A binder for this site has to solve a mixed chemical problem. A helical stretch rich in glutamate runs beside a short strand, so charged groups, hydrocarbon side chains and backbone hydrogen-bonding groups all lie close together. Burying any polar group costs it its water, and the partner must offer something in return.

The target comes from a Klebsiella efflux RND transporter permease subunit: PNIAQTQVKLIPKAPGMTPEEVESRVITPIEQEMLGIPNQAILRSAAKYAIADITIDFTDGTDIYWARQQVAERLSGVMGDLP

The starting binder is a nanobody: QVQLVESGGGLVQAGDSLRLSCAASGRTLSDYTVAWFRQAPGKEREFVAAIIWSEDRKYYADSVRGRFTISKDNAKNTVNLRMNSLKSEDTAIYYCAARESRPRTISVRPEHYEYWGQGTQVTVSS

This is the structural model for those sequences.
């Protein structure tokens, strides 16, 4: 049987930013907007020099294409606040 | 092992403010994500707000964003929830919960939190 988890990954680039800046200026604003998505269960993230790694895990049975659309809509709404 | 005790609940009028505190003992909260959940009668526990202690990073449910503020007090090993512009739908038992913050994780699901307080009742009358 297929045990595929529904998750969406975002890998935003943040040229010139330290991990602390990536976390405060990129990761946190994105995560705040993702908390409101129905069926999301866990936000996991890591900040690295000039790059963020964000994973949004959804509850089992969530349609991957719907999940991607939800993430994309929320991300577009926050893009203007990101450096 | 972490023990959590909530305080500050009570009966208030709509529009009032109230401040809840979650005092931790046993260990400092420096390695923890602390969250507030609430449960109204007949409903499931609902995520309210969270703070990743070491990063001082704060997250809010849409229903309370702009009205509630979560904060920490390093000296008292305490997490506070300041609730402004309270509404009747905010009536619930408020629970403080904690989980280890490594790896860096925020969860809105109660089953992902290891330590829980016993709750404090907040009642908002109109």
């Amino acid at each position: 049987p297929n045990i595929a988890q529904t998750q969406v990954k975002l890998i935003p680039k943040a040229p010139g930013m330290t991990p602390e800046e990536v976390e405060s200026r990129v990761i946190t604003p994105i995560e705040q907007e993702m908390l409101g998505i129905p069926n999301q269960a866990i936000l996991r993230s890591a900040a690295k020099y000039a790059i963020a790694d964000i994973t949004i895990d959804f509850t089992d049975g969530t349609d991957i294409y719907w999940a991607r659309q939800q993430v994309a809509e929320r991300l577009s709404g926050v893009m203007g606040d990101l450096p | 092992q972490v023990q959590l005790v909530e305080s500050g609940g009570g009966l208030v009028q709509a529009g009032d403010s109230l401040r809840l505190s979650c005092a931790a003992s046993g260990r400092t909260l420096s390695d923890y994500t602390v969250a507030w959940f609430r449960q109204a009668p007949g409903k499931e526990r609902e995520f309210v707000a969270a703070i990743i202690w070491s990063e001082d990073r704060k997250y809010y449910a849409d229903s309370v964003r702009g009205r509630f503020t979560i904060s920490k007090d390093n000296a008292k090993n305490t997490v506070n929830l300041r609730m402004n512009s309270l509404k009747s739908e905010d009536t619930a038992i408020y629970y403080c919960a904690a989980r280890e913050s490594r790896p860096r994780t925020i969860s809105v699901r109660p089953e992902h939190y290891e330590y829980w307080g016993q709750g404090t009742q907040v009642t908002v009358s109109s």

Nothing here is measured, and every structure and outcome is a prediction. Residues are numbered sequentially along each chain, not by an antibody scheme. Each step makes replacements in the binder and is compared with the template, the best design so far.

At the outset, the binder's CDR2 and nearby framework face the helical stretch, while its CDR3 lies along target residues Ala41 to Ser45.

Step 1 puts tryptophan in place of Tyr59 and glycine in place of Ser107. The result is far inferior by the score. Tyr59 in the template hydrogen-bonds to target Glu31 and packs against it and Leu35, while Ser107 bonds to the backbone of target Ala41. The variant has no reliable binding geometry, and either the larger ring or the more flexible loop could be responsible.

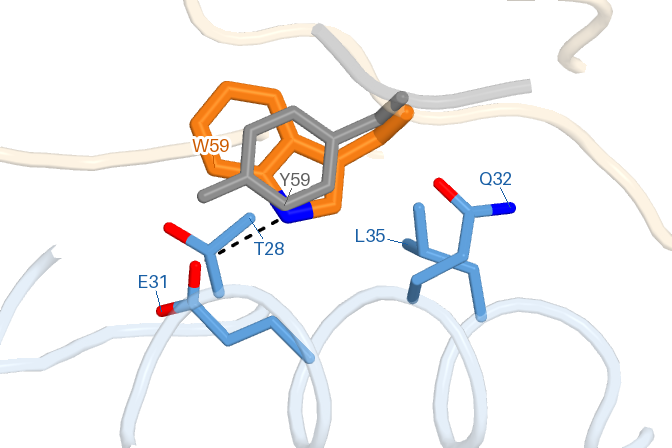
Tryptophan in place of Tyr59 near target Glu31 and Leu35, with the old side chain gray, the new one orange and target residues blue. Dashes in these pictures mark polar contacts in a single prediction; only those that persist from model to model count as bonds in the text.

Step 2 again has tryptophan in place of Tyr59, now with phenylalanine in place of Arg104, and it too is far inferior. Arg104 forms a salt bridge with target Glu31 and bonds to Ser45 through both side chain and backbone. Phenylalanine cannot supply those polar side-chain contacts, but without a dependable model the two replacements cannot be separated.

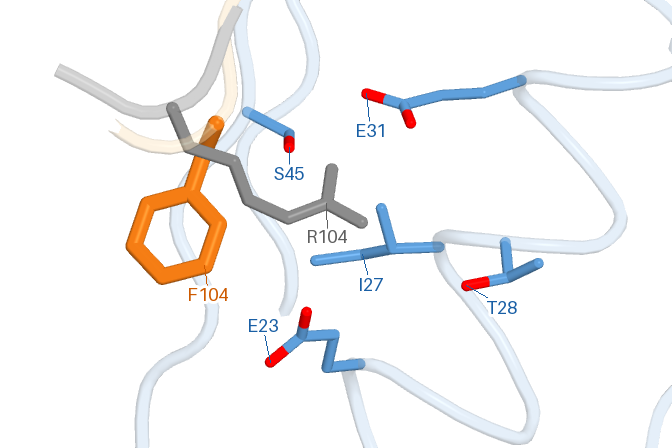
Phenylalanine in place of Arg104, beside target Glu23, Glu31 and Ser45.

With threonine in place of Ser101 and leucine in place of Ile106, step 3 is level with the template by the score. Position 101 makes no lasting target contact either way. Leu106 keeps the backbone hydrogen bond to target Leu43 and adds packing on Leu35 and Leu43, yet this brings no net gain, and the template stays.

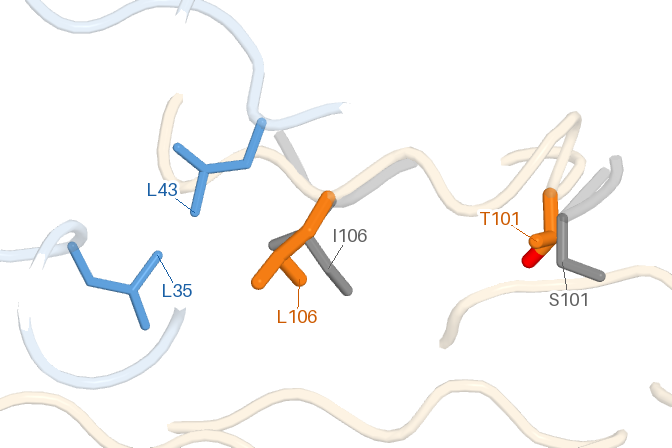
Leucine in place of Ile106 and threonine in place of Ser101, with target Leu35 and Leu43.

Step 4, arginine in place of Glu55, leaves the score essentially unchanged. A like-charge pairing with target Glu23 becomes a salt bridge, which looks attractive. Perhaps water screens this pair so well that its sign matters little. The replacement is not kept.

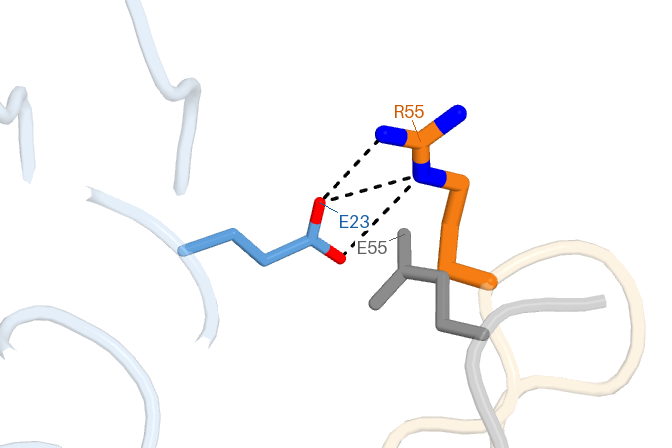
Arginine in place of Glu55, next to target Glu23.

Asparagine in place of Tyr59 and tyrosine in place of Arg104 make step 5 far inferior. No convincing complex emerges. The pair removes both the ring lying on target Leu35 and the positive charge beside Glu31, so the cause remains ambiguous.

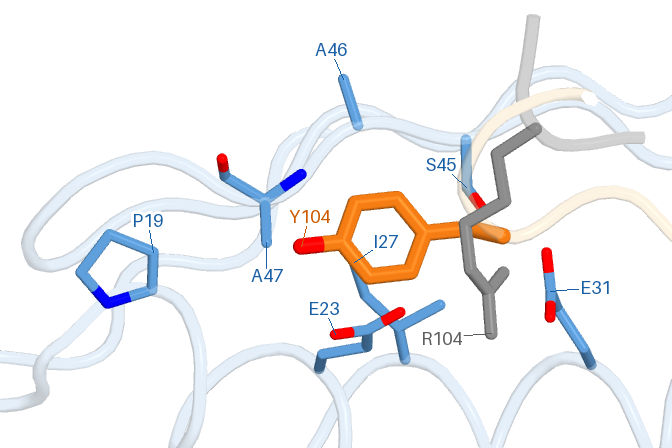
Tyrosine in place of Arg104, laid onto the template's pose near target Glu23, Glu31 and Ser45.

Step 6 has only aspartate in place of Tyr59. By the score it is far inferior, and it cannot be placed on the target with confidence. This time the loss belongs to one position. Aspartate probably fails to cover target Leu35, and it would bring a negative charge toward Glu31, where tyrosine offers a hydrogen bond.

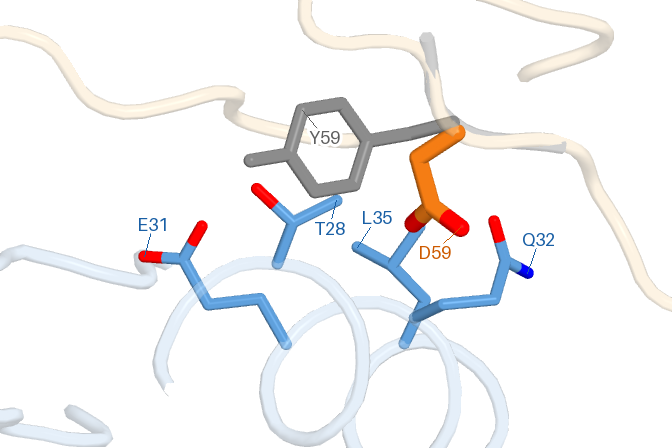
Aspartate in place of Tyr59, laid onto the template's pose near target Glu31 and Leu35.

In step 7, aspartate in place of Glu55 and phenylalanine in place of Val108 give an inferior design. Its binding geometry is uncertain. Aspartate retains the negative charge of a residue close to target Glu23. Val108 only grazes target Leu35, Gln40 and Ala41, suggesting spare room, though possibly too little for a ring.

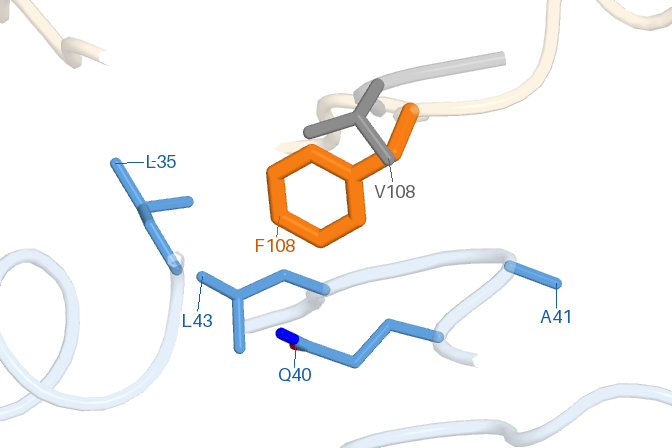
Phenylalanine in place of Val108, among target Leu35, Gln40, Ala41 and Leu43.

Step 8 puts leucine in place of Val108, and the design is far superior by the score. Leucine packs on target Leu35 and Gln40, and its backbone hydrogen-bonds to that of Ala41. One extra carbon, with the branch farther from the backbone, seems to fill the space while letting the loop settle against the strand.

The effects spread. Binder Asp62 gains packing on target Gly36 and a salt bridge with Arg74, and Tyr59 trades its bond to target Glu31 for packing on Leu43. This design becomes the template.

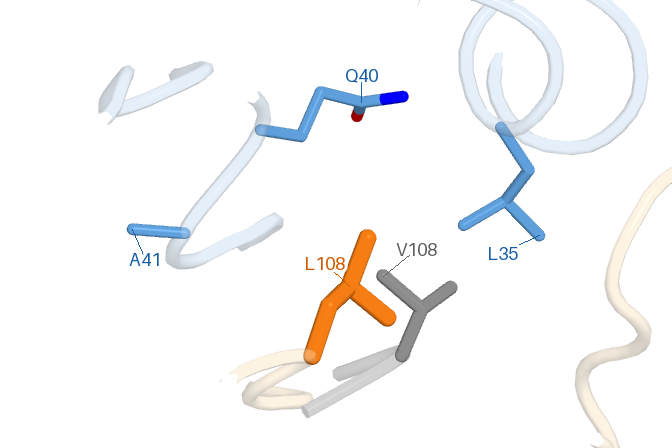
Leucine in place of Val108, with target Leu35, Gln40 and Ala41.

Step 9 combines leucine in place of Ile106 with isoleucine in place of Leu108 and proves far inferior. Ile108 still packs on target Gln40 but loses Leu35 and the backbone bond to Ala41. Binder Arg57 also loses its salt bridges to target Glu23 and Glu31. Since Leu106 keeps its backbone bond and appeared harmless in step 3, suspicion falls on isoleucine, which branches near the backbone as valine does.

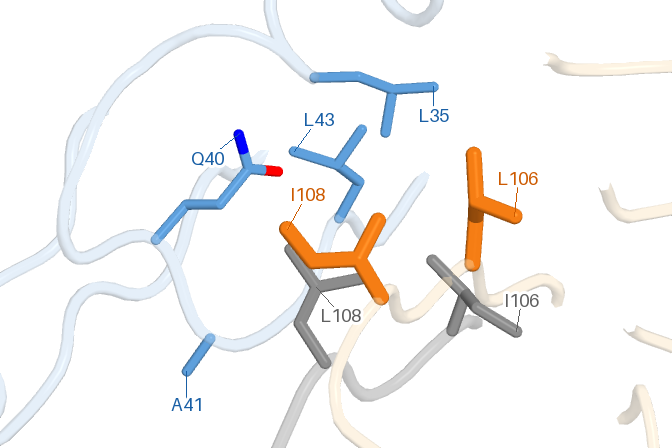
Leucine in place of Ile106 and isoleucine in place of Leu108, with target Leu35, Gln40, Ala41 and Leu43.

Asparagine in place of Ser107 and methionine in place of Leu108, step 10, are inferior by the score. Position 107 only brushes target Ala41 and Ile42, before and after. Methionine retains leucine's contacts and extends its packing along target Ala41 to Leu43. The contacts therefore do not explain the decline, although ordering a flexible side chain may carry a cost.

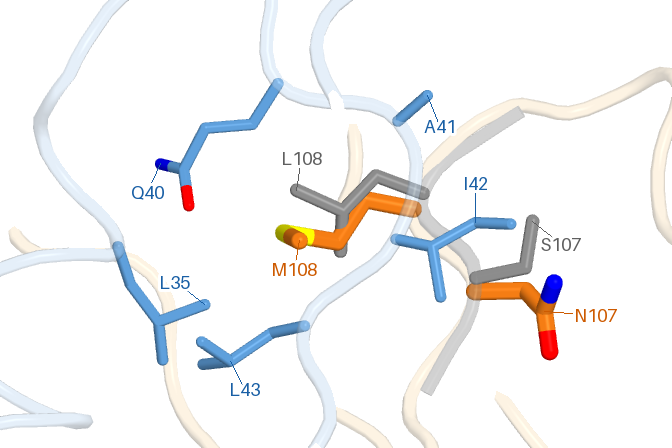
Methionine in place of Leu108 and asparagine in place of Ser107, with target Leu35 and Gln40 to Leu43.

Step 11 has leucine in place of Ile106 and lysine in place of Ser107. The pair is superior by the score. Lys107 packs on target Ile42, plausibly through the hydrocarbon part of its long side chain. Leu106 holds the backbone bond to target Leu43, and Leu108 adds packing on Ala41. Binder Asp62 loses its salt bridge, and His112 its packing on target Ile42. Neither replacement is isolated here, and both pass into the new template.

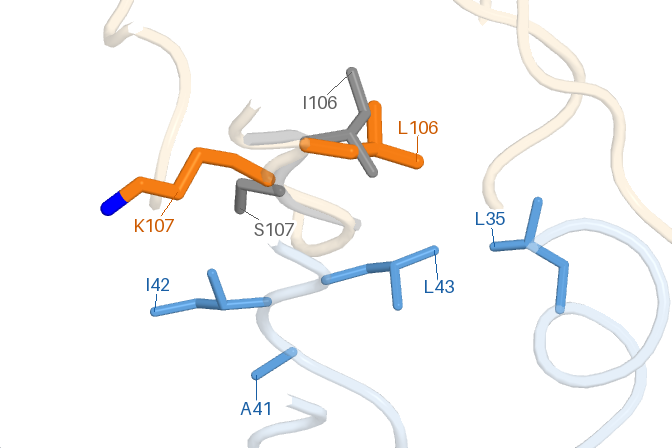
Leucine in place of Ile106 and lysine in place of Ser107, with target Leu35 and Ala41 to Leu43.

For step 12, lysine in place of Leu106 and valine in place of Leu108 yield a far inferior score. There is no trustworthy model of the complex. Valine undoes the replacement of step 8, and lysine would put a charge near the nonpolar target Leu43, so both may contribute.

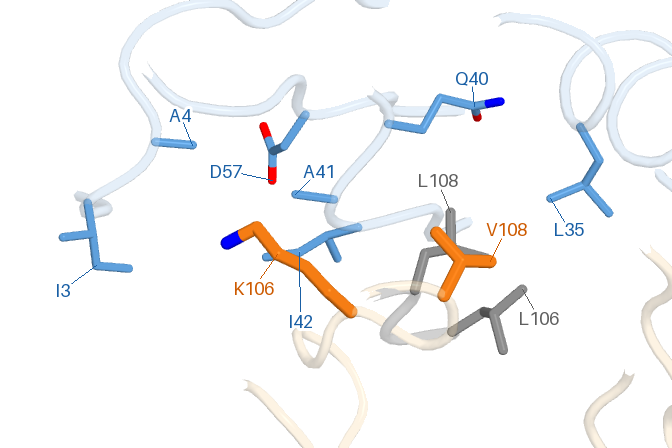
Valine in place of Leu108 and lysine in place of Leu106, laid onto the template's pose near target Leu35, Gln40, Ala41 and Ile42.

Step 13, with glycine in place of Lys107 and phenylalanine in place of Leu108, is far inferior as well. Its placement is unreliable. Glycine has no side chain to lay on target Ile42, and the ring may crowd the space that leucine occupies beside Leu35 and Ala41.

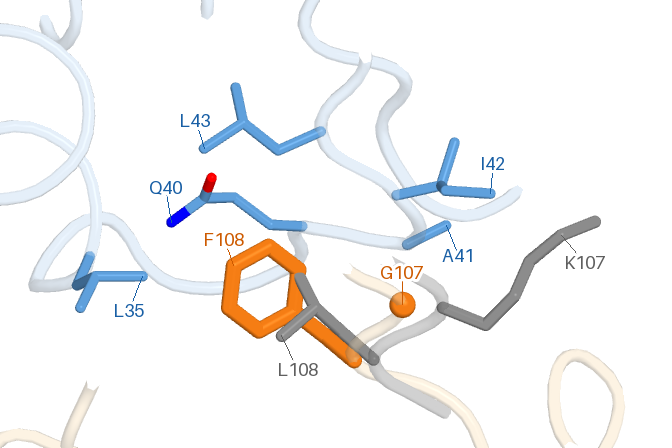
Phenylalanine in place of Leu108 and glycine in place of Lys107, with target Leu35 and Gln40 to Leu43.

Step 14 puts methionine in place of Arg57 and phenylalanine in place of Tyr59. The score rates it far inferior, and no clear binding mode is found. Arg57 in the template bridges target Glu23 and Glu31, which neutral methionine cannot do. Phenylalanine could in principle still cover target Leu35, making the lost charge a plausible cause, though the missing hydroxyl may matter too.

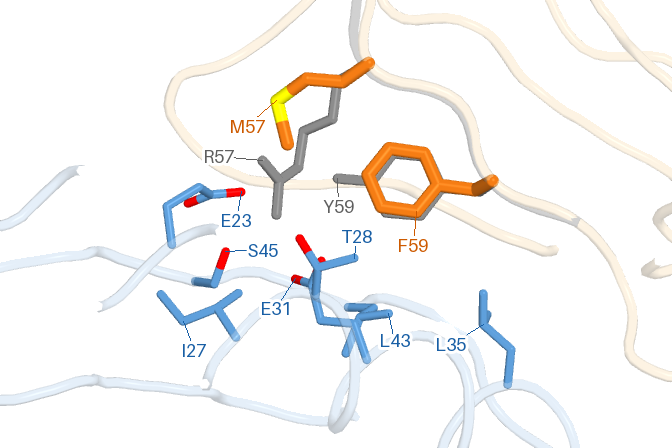
Phenylalanine in place of Tyr59 and methionine in place of Arg57, laid onto the template's pose near target Glu23, Glu31 and Leu35.

With asparagine in place of Arg104 and serine in place of Thr105, step 15 comes out far inferior. Asn104 keeps the backbone bond to target Ser45 but gives up arginine's other hydrogen bonds and its salt bridge, which in this template is with Glu23. Ser105, lacking threonine's methyl group, no longer packs on target Arg44. Either change could account for the loss.

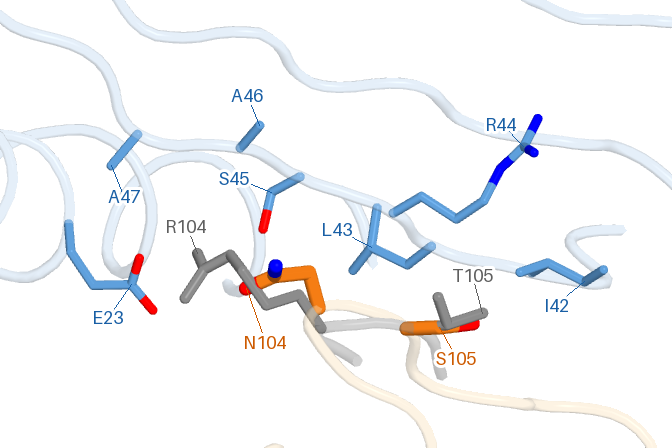
Asparagine in place of Arg104 and serine in place of Thr105, with target Glu23, Arg44 and Ser45.

Step 16 is phenylalanine in place of Leu108 alone, and it is far inferior by the score. The well-defined complex disappears, showing that this replacement can do the damage unaided. The space bounded by target Leu35, Gln40 and Ala41 apparently cannot accommodate a rigid ring.

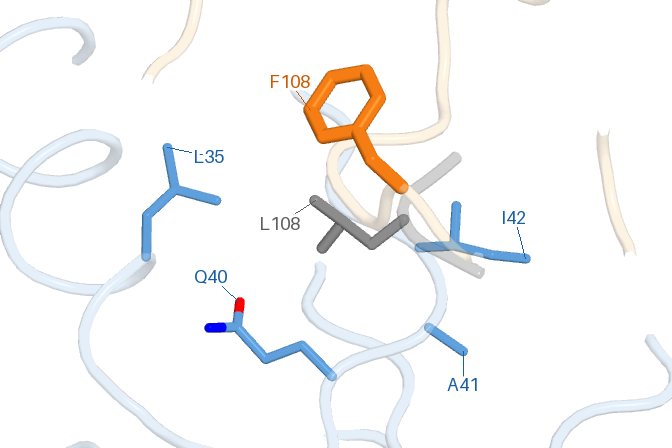
Phenylalanine in place of Leu108, laid onto the template's pose near target Leu35, Gln40 and Ala41.

Step 17 brings valine in place of Arg99 and glycine in place of Arg104, giving a superior score. Neither residue at 99 touches the target consistently. Gly104 keeps only the backbone bond to target Ser45, while binder Arg57 gains packing on target Glu23 and Tyr59 regains its hydrogen bond to Glu31.

Glycine may make room for CDR2, or valine may help shape the loop, and the credit cannot be divided. Arginine at 104 is dispensable in this setting, which weakens lost charge as an explanation for steps 2, 5 and 15. Both replacements are kept.

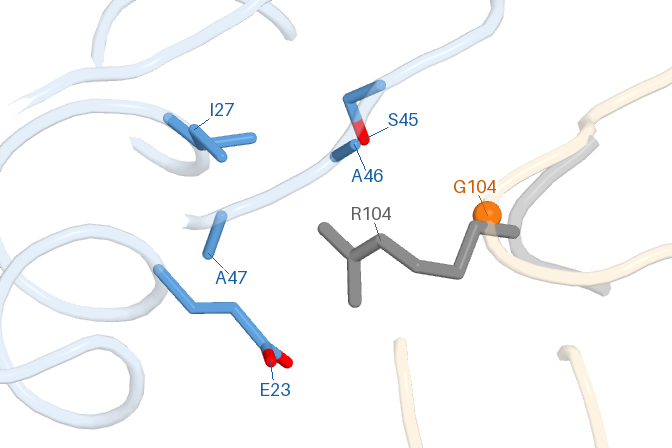
Glycine in place of Arg104, near target Glu23, Ile27 and Ser45.

This last template is the best design overall, far superior to the start by the score and with a confidently predicted interface. It carries Val99, Gly104, Leu106, Lys107 and Leu108: QVQLVESGGGLVQAGDSLRLSCAASGRTLSDYTVAWFRQAPGKEREFVAAIIWSEDRKYYADSVRGRFTISKDNAKNTVNLRMNSLKSEDTAIYYCAAVESRPGTLKLRPEHYEYWGQGTQVTVSS

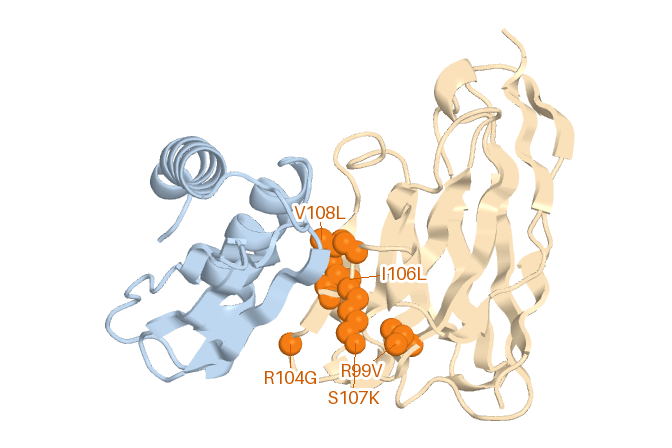
The whole final complex, with the target pale blue, the binder pale orange and side chains that differ from the start as orange spheres.

The predictions favor a CDR3 whose backbone pairs with the target strand, through binder positions 104, 106 and 108 bonding to target Ser45, Leu43 and Ala41. The clearest side-chain preference is leucine at 108, against target Leu35, Gln40 and Ala41. Position 106 accepts leucine or isoleucine, and the best design has threonine at 105 against target Arg44. Lysine at 107 and glycine at 104 are supported only in combination with other replacements, and Lys107 shows no steady contact in the final model.

On the helical side, the predictions favor keeping binder Arg57 between target Glu23 and Glu31, and Tyr59 against Glu31 and Leu35. The framework adds Tyr60 at target Gln32, Asp62 at Arg74 and Arg65 at Glu33. Avoid aspartate at 59, where every variant tried fares badly, and avoid phenylalanine or a residue branched near the backbone at 108. An extra salt bridge or broader packing does not by itself improve predicted binding.